# Designing a minibinder for a phage ABA sandwich domain

Burying a greasy surface is favorable, but burying a charge without a partner is costly. This site demands attention to both, because its strands and loops present hydrophobic side chains alongside acids and lysines. The target is a phage ABA sandwich domain-containing protein from Paenibacillus sambharensis, possibly just one domain of it.

Target sequence: MEPGRELDALVAEKVLGWKQCSVEGTAKIAYGKPSDFRDHEPRVRIGDYSTDIAAAWEVVEKMRSNDYLLDIGNGSGAGYAAMFYNPNKTIFLIGPYTETAPDTICKAALLVMIKEDAE

Starting minibinder, 73 residues: MNDDDIDVEVEKDDDTIYVIIEVDDDAEDVSADEIVEVVSKRMEEFGKKYGLEEEVKDLLKFVSSAIRRIRNQ

Co-folded model of the target and the binder:
């Protein structure tokens, strides 16, 4: 999956706990409802988690609140690879390298949370 | 060393390779080098199976370094 609004919507739903997340229209506008919104409140724009490092840091902080610590590597010309590690449970290591840090951070976090739901 | 204490899953999902490593909580005497040996074998086998030898080689450098940092802390 390429970085972009579909990946961002999955991250909002699976990592951040948002509801009613979707990517709509030919402009690929991503909307969802944060978990603390009330029923009457409208959906809002999903952040650019997979393309903007400042937005991706929300994902990092959410994973930290779940006891998953980030380790990120930048190989010589190979790009970035992120790992989320829980020192009291299971080590999760995610690849391949991506061109940007937000991309690998989102993919690693998503795979950790999906794996935990399946258990 | 008994590999039963170390469980490694290497999978491909679309264009993403991921590695899940589990070490038993009560296997505290398992060294970082032992973990890296098991992980390296499984990742290299995966790379040969899917024709991704170079991609796995690069990813394994990161994985090996990360394991040594975690187990030595």
């Amino acid at each position: 999956m390429e970085p972009g609004r579909e990946l961002d919507a999955l991250v909002a739903e699976k990592v951040l706990g948002w509801k009613q997340c979707s990517v709509e229209g030919t402009a690929k506008i991503a909307y969802g409802k944060p978990s603390d919104f009330r029923d009457h409140e409208p959906r809002v724009r999903i952040g650019d988690y997979s393309t903007d490092i400042a937005a991706a840091w929300e994902v990092v902080e959410k994973m930290r609140s779940n006891d998953y610590l980030l380790d990120i590597g930048n190989g010589s010309g190979a790009g970035y690879a992120a790992m989320f590690y829980n020192p009291n449970k299971t080590i999760f290591l995610i690849g391949p390298y991506t061109e940007t840090a937000p991309d690998t951070i989102c993919k690693a976090a998503l795979l950790v949370m999906i794996k935990e739901d399946a258990e | 060393m008994n590999d039963d204490d170390i469980d490694v899953e290497v999978e491909k999902d679309d264009d993403t390779i991921y590695v899940i490593i589990e070490v038993d909580d009560d296997a505290e005497d398992v060294s970082a080098d032992e973990i890296v040996e098991v992980v390296s074998k499984r990742m290299e086998e995966f790379g040969k199976k899917y024709g991704l030898e170079e991609e796995v080689k690069d990813l394994l450098k990161f994985v090996s370094s990360a394991i040594r940092r975690i187990r030595n802390q």

Every structure and binding effect here is computed, not measured. Mutations are always in the binder, and each mutant is compared with the reference, the best design so far.

## 1. I17M/L59M/F62L

If you make I17M/L59M/F62L, predicted binding stays put. On the binder's second helix, F62 covers target I72, G73 and A81 through M83. The smaller leucine shifts toward target G75 and Y97, and M59 also rests on that tyrosine, perhaps compensating. M17, on the second strand, remains peripheral. The starting design stays the reference.

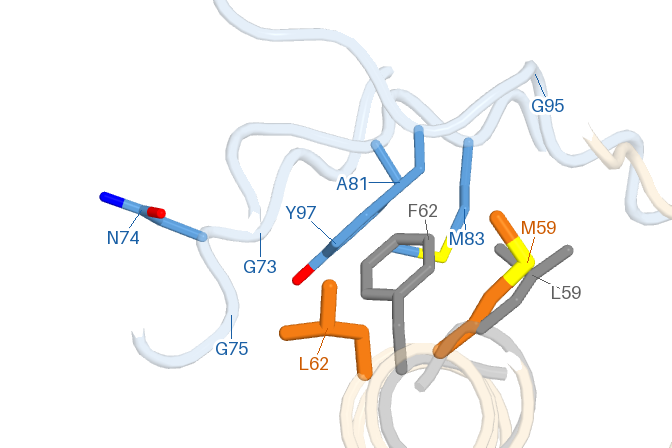
F62L and L59M near target G73, M83 and Y97, with old side chains gray, new ones orange and target residues blue. The close-ups each come from a single predicted structure, whose polar contacts are dashed; the text counts only contacts that most of the models share.

## 2. Y18Q/R69Q

Y18Q/R69Q renders the binder less sticky in the prediction, with no reliable docking arrangement. In the reference, Y18 lies against target L111 and R69 forms a salt bridge with target D71. Glutamine supplies neither a ring nor a charge, so either loss could matter.

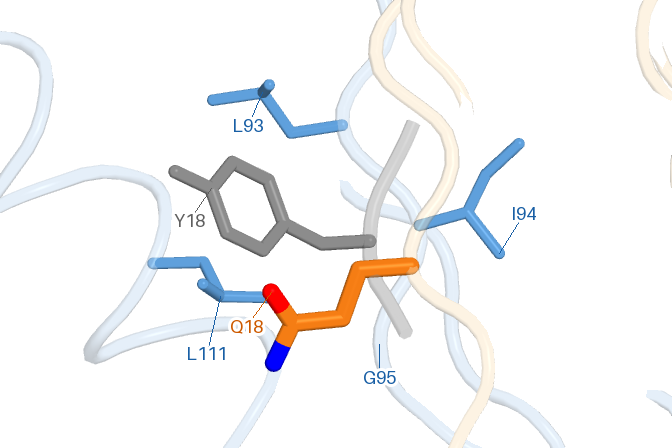
Y18Q beside target L93, I94, G95 and L111.

## 3. F62H/I67K/I70A

The predicted grip of the F62H/I67K/I70A variant loosens, and its placement becomes uncertain. Binder F62 and I70 normally cover the patch around target M83, while I67 has no stable partner. Making this helix more polar and shortening I70 probably leaves the patch poorly covered.

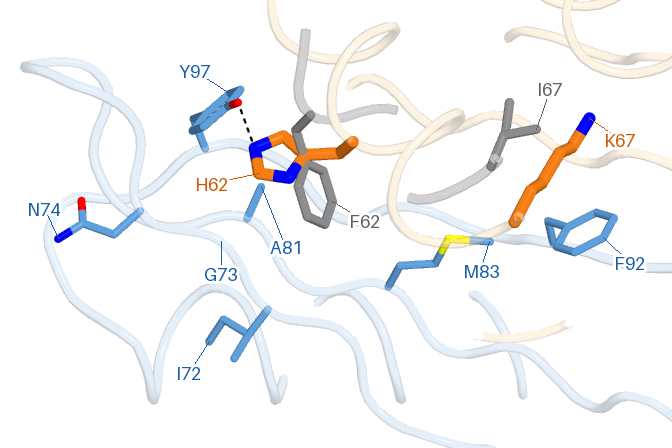
F62H and I67K near target A81, M83 and F92.

## 4. I17T/E22S/A66E

With I17T/E22S/A66E, predicted binding goes down and the complex is poorly defined. Removing binder E22 should relieve repulsion from target E119, and I17 makes little contact. A66E is the likelier culprit, since it puts a long acid against target M83 and near target D71.

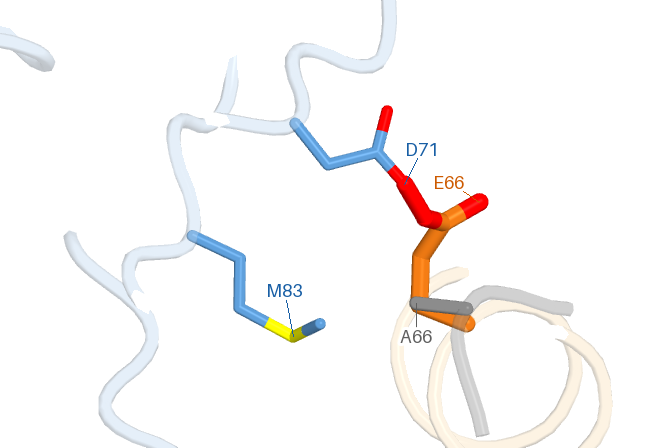
A66E beside target D71 and M83.

## 5. I20V/K61R/V63T

I20V/K61R/V63T makes the modelled binder stickier. On the second strand, I20 touches target K115, whereas the shorter valine also reaches target I91, L93 and L111. Helix residue T63 gains contact with target I94, and position 61 remains unengaged. Closer seating may explain the gain, though no mutation is isolated. This mutant becomes the reference.

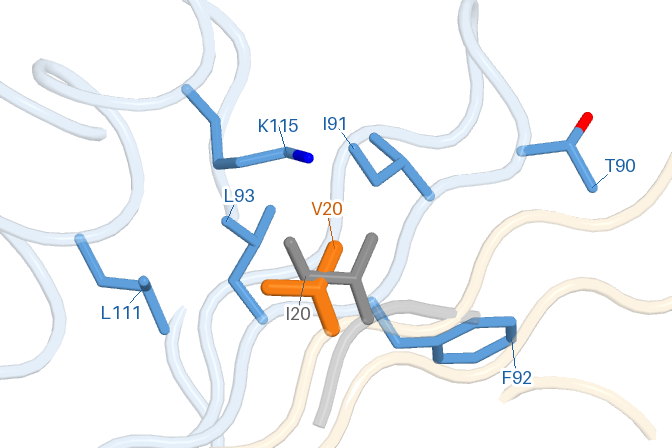
I20V among target I91, L93, L111 and K115.

## 6. D14S/Y18R/V23L

The grip of the D14S/Y18R/V23L variant is predicted to loosen sharply, leaving no trustworthy model of the complex. Y18R replaces a ring lying on target P96 and L111 with a charge. V23L alters a residue whose backbone pairs with target T90, and leucine favors strands less than valine does. Binder D14 has no steady contact to lose.

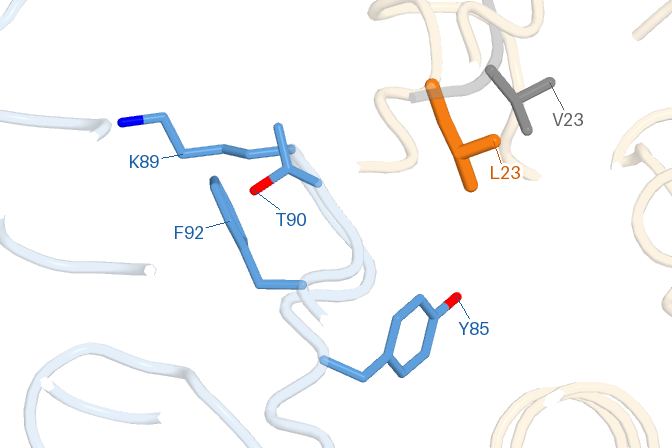
V23L near target Y85, K89, T90 and F92.

## 7. E9W/Y18S/F62L

If you make E9W/Y18S/F62L, predicted binding falls and docking is unresolved. Binder E9 gives up the charge that pairs with target K115, and both Y18 and F62 lose their rings. Because F62L is tolerated in mutant 1, suspicion leans toward the other mutations, although the background differs.

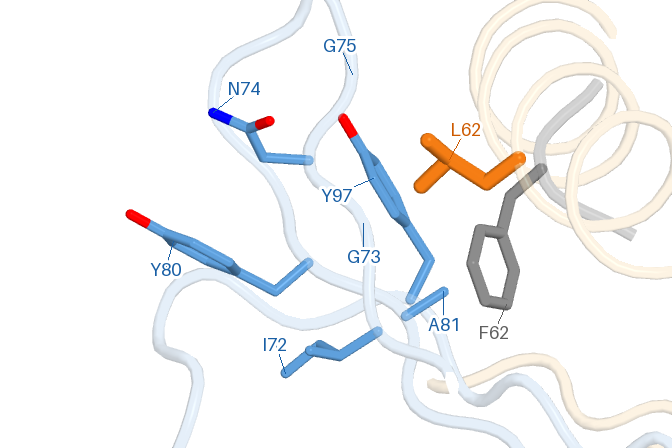
F62L near target I72, G73, A81 and Y97.

## 8. I17M/F62M/T63S

I17M/F62M/T63S leaves the binder less sticky in the model, without a dependable orientation. I17M is tolerated in mutant 1, which points toward the helix. There, flexible methionine replaces the broad F62 ring, and serine lacks the methyl group that may help T63 rest on target I94.

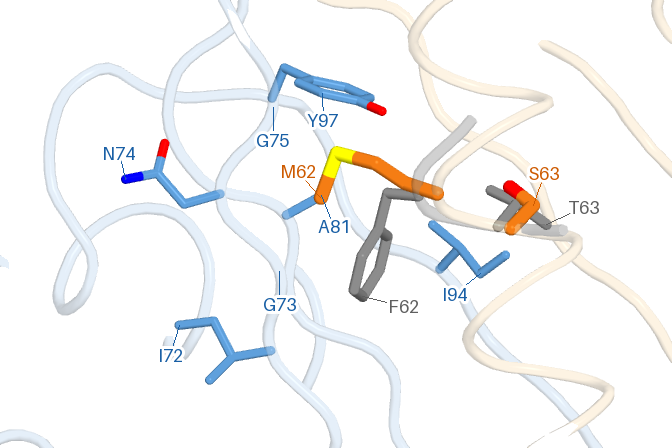
F62M and T63S near target G73, A81 and I94.

## 9. E9Q/I17D/R61L

For E9Q/I17D/R61L, the predicted grip loosens greatly and no clear binding mode emerges. E9Q removes the salt bridge to target K115. Binder I17 only grazes target G95 and P96, but aspartate is a poor strand former and may disturb the fold. R61 has no lasting target partner.

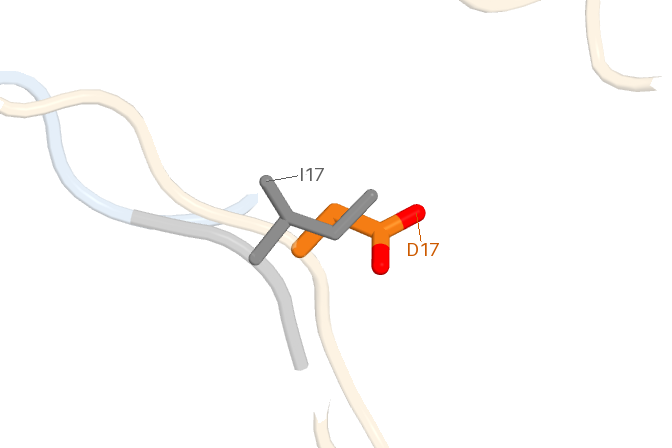
I17D, with no target residue close enough to draw.

## 10. T16E/V23I

Make T16E/V23I, and predicted binding rises substantially. Binder E16 keeps threonine's contact with target P96 and adds a salt bridge to target K107, despite the nearby acid of target D103. I23 preserves backbone pairing with target T90, while binder D13 gains a hydrogen bond to the target M1 backbone. The new charge pair is a plausible cause, and both mutations enter the reference.

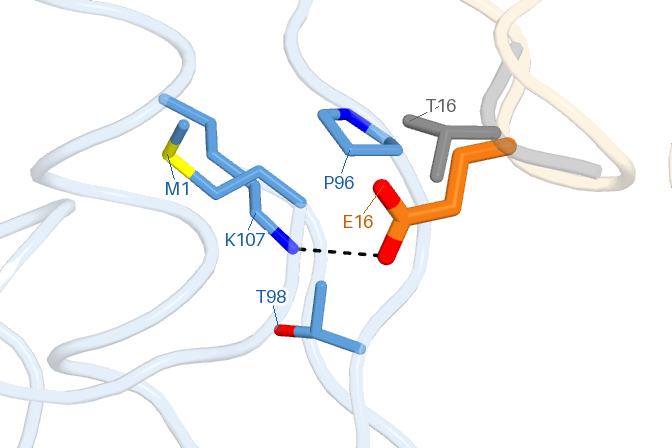
T16E near target P96, T98 and K107.

## 11. E9T/I17Y/T63F

E9T/I17Y/T63F renders the binder far less sticky in the prediction. T9 loses the salt bridge to target K115, Y17 stays marginal, and bulky F63 meets target F92 instead of I94. Binder Y18 also leaves target P96, and binder V20 leaves target L111, suggesting that the strand is displaced.

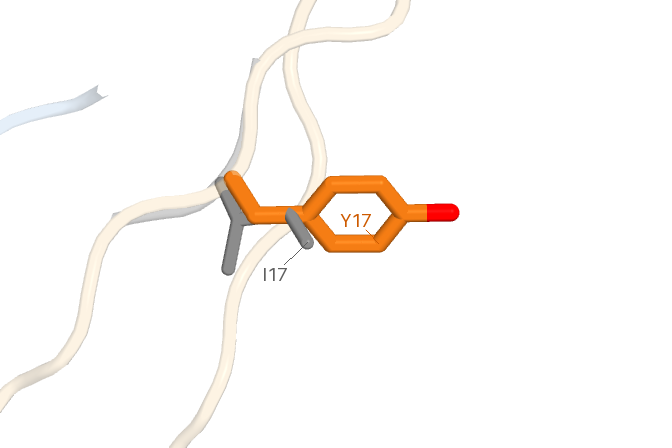
I17Y, with no target residue within drawing range.

## 12. A27G/D58K/A66S

The modelled grip of the A27G/D58K/A66S variant tightens. S66 keeps alanine's contact with target M83 and adds a hydrogen bond to target D71. A small hydroxyl seems to suit this spot better than the glutamate of mutant 4. K58 still lies on target Y97, loop residue G27 makes no steady contact, and binder I70 gains a backbone hydrogen bond to target K89. All three mutations carry forward.

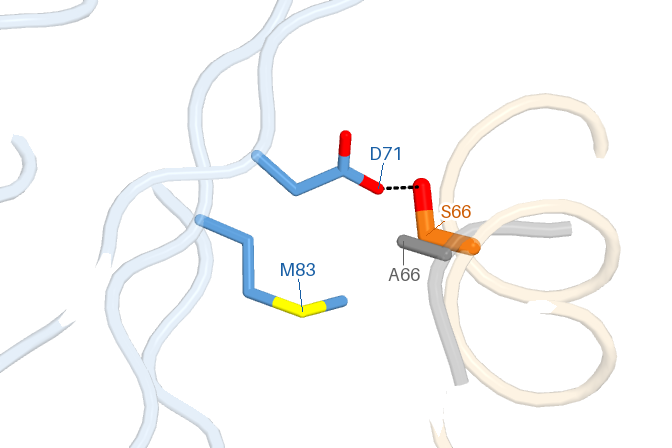
A66S beside target D71 and M83.

## 13. N2K/D13V/Y50E

With N2K/D13V/Y50E, predicted binding holds level. Binder positions 2 and 50 do not engage the target. V13 loses the hydrogen bond to the target M1 backbone, but binder D14 takes it over, which may explain the tolerance. The reference stands.

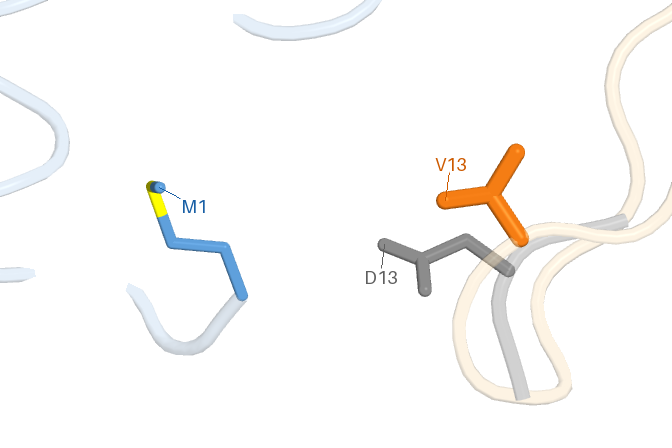
D13V near target M1.

## 14. K12A/I67L

K12A/I67L makes the modelled binder no more or less sticky. Position 12 is unengaged either way. Binder I67 only brushes target M83, whereas leucine settles against both M83 and target F92. The extra packing brings no clear gain, and the reference is unchanged.

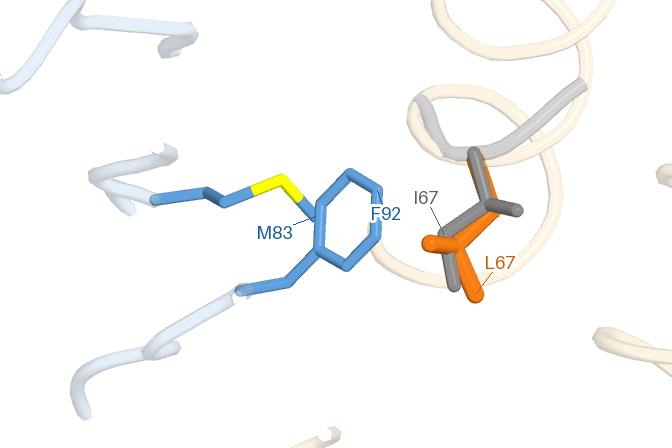
I67L beside target M83 and F92.

## 15. E11Q/R69F/Q73F

The grip of the E11Q/R69F/Q73F variant is expected to loosen. None of the new side chains finds a steady partner. R69F removes the salt bridge to target D71, and binder I70 loses its contacts with target D71 and K89. As in mutant 2, losing the arginine's charge is a plausible cause.

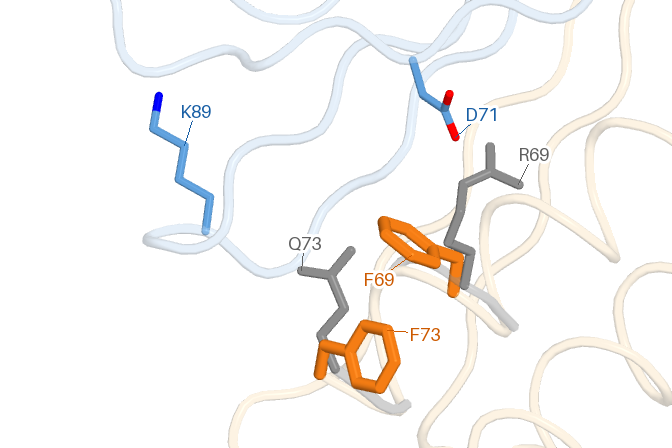
R69F and Q73F near target D71 and K89.

## 16. K58R/I67V/R71N

If you make K58R/I67V/R71N, predicted binding drops. R58 retains target Y97, and V67 touches target F92. Binder R71, however, normally lies along that phenylalanine and donates a hydrogen bond to the target K89 backbone. Asparagine does neither, probably because it is too short.

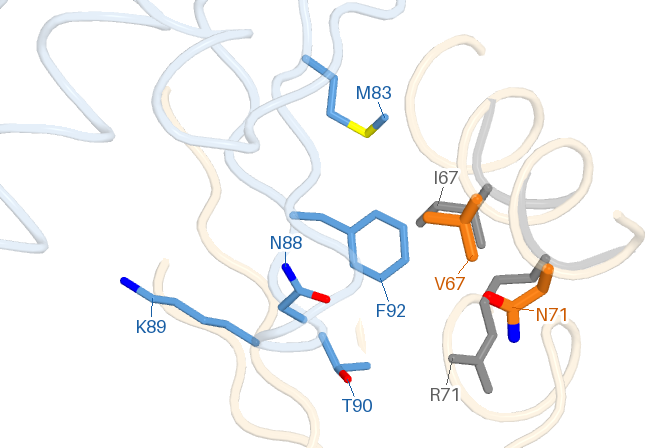
R71N and I67V near target M83, K89 and F92.

## 17. E11Q/I21T/E22V

E11Q/I21T/E22V renders the modelled binder much less sticky. Position 11 remains unengaged, and V22 exchanges an unfavorable approach to target E119 for contact with target I91. T21 keeps its backbone pairing with target F92, but both it and binder V19 lose contact with target I94. Uncovering that hydrophobic residue may outweigh the relief from repulsion.

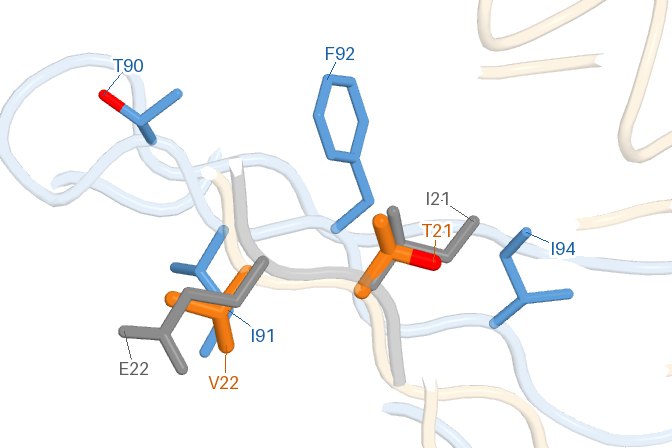
I21T and E22V near target I91, F92 and I94.

## The overall best design

Mutant 12 is the best design, combining I20V/K61R/V63T, T16E/V23I and A27G/D58K/A66S. It is predicted to bind far better than the start, through a confidently modelled interface.

Final sequence: MNDDDIDVEVEKDDDEIYVVIEIDDDGEDVSADEIVEVVSKRMEEFGKKYGLEEEVKKLLRFTSSSIRRIRNQ

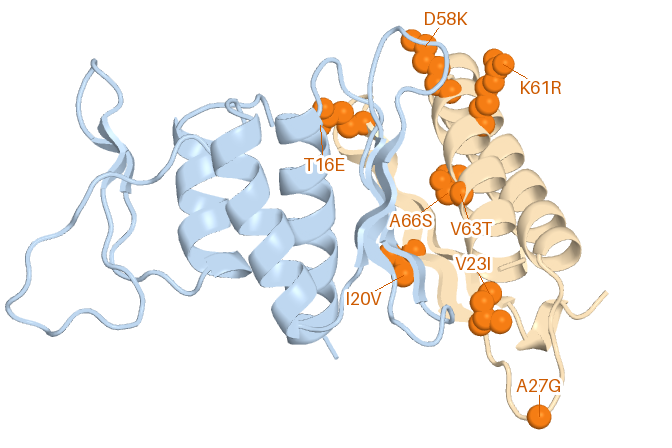
The final complex, with target pale blue, binder pale orange and side chains changed from the start as orange spheres.

## What this target wants

The predictions favor a binder strand that pairs with the target's own, with binder V19, I21 and I23 bonding to the backbones of target I94, F92 and T90. Branched hydrophobic residues suit this stretch, including V20 against target L93 and L111, alongside a ring at position 18.

On the helix, they favor a broad hydrophobic side chain at 62, a modest one such as threonine at 63, a small hydroxyl at 66 and isoleucine at 70. Around this core, binder acids at 9 and 16 meet target K115 and K107, while arginines at 69 and 71 reach target D71 and the K89 backbone.

Since mutations come in groups, individual assignments remain inferences. The predictions argue against removing those charged partners, replacing Y18 with a nonaromatic polar residue, making 17 or 21 polar, crowding 63, or placing an acid at 66.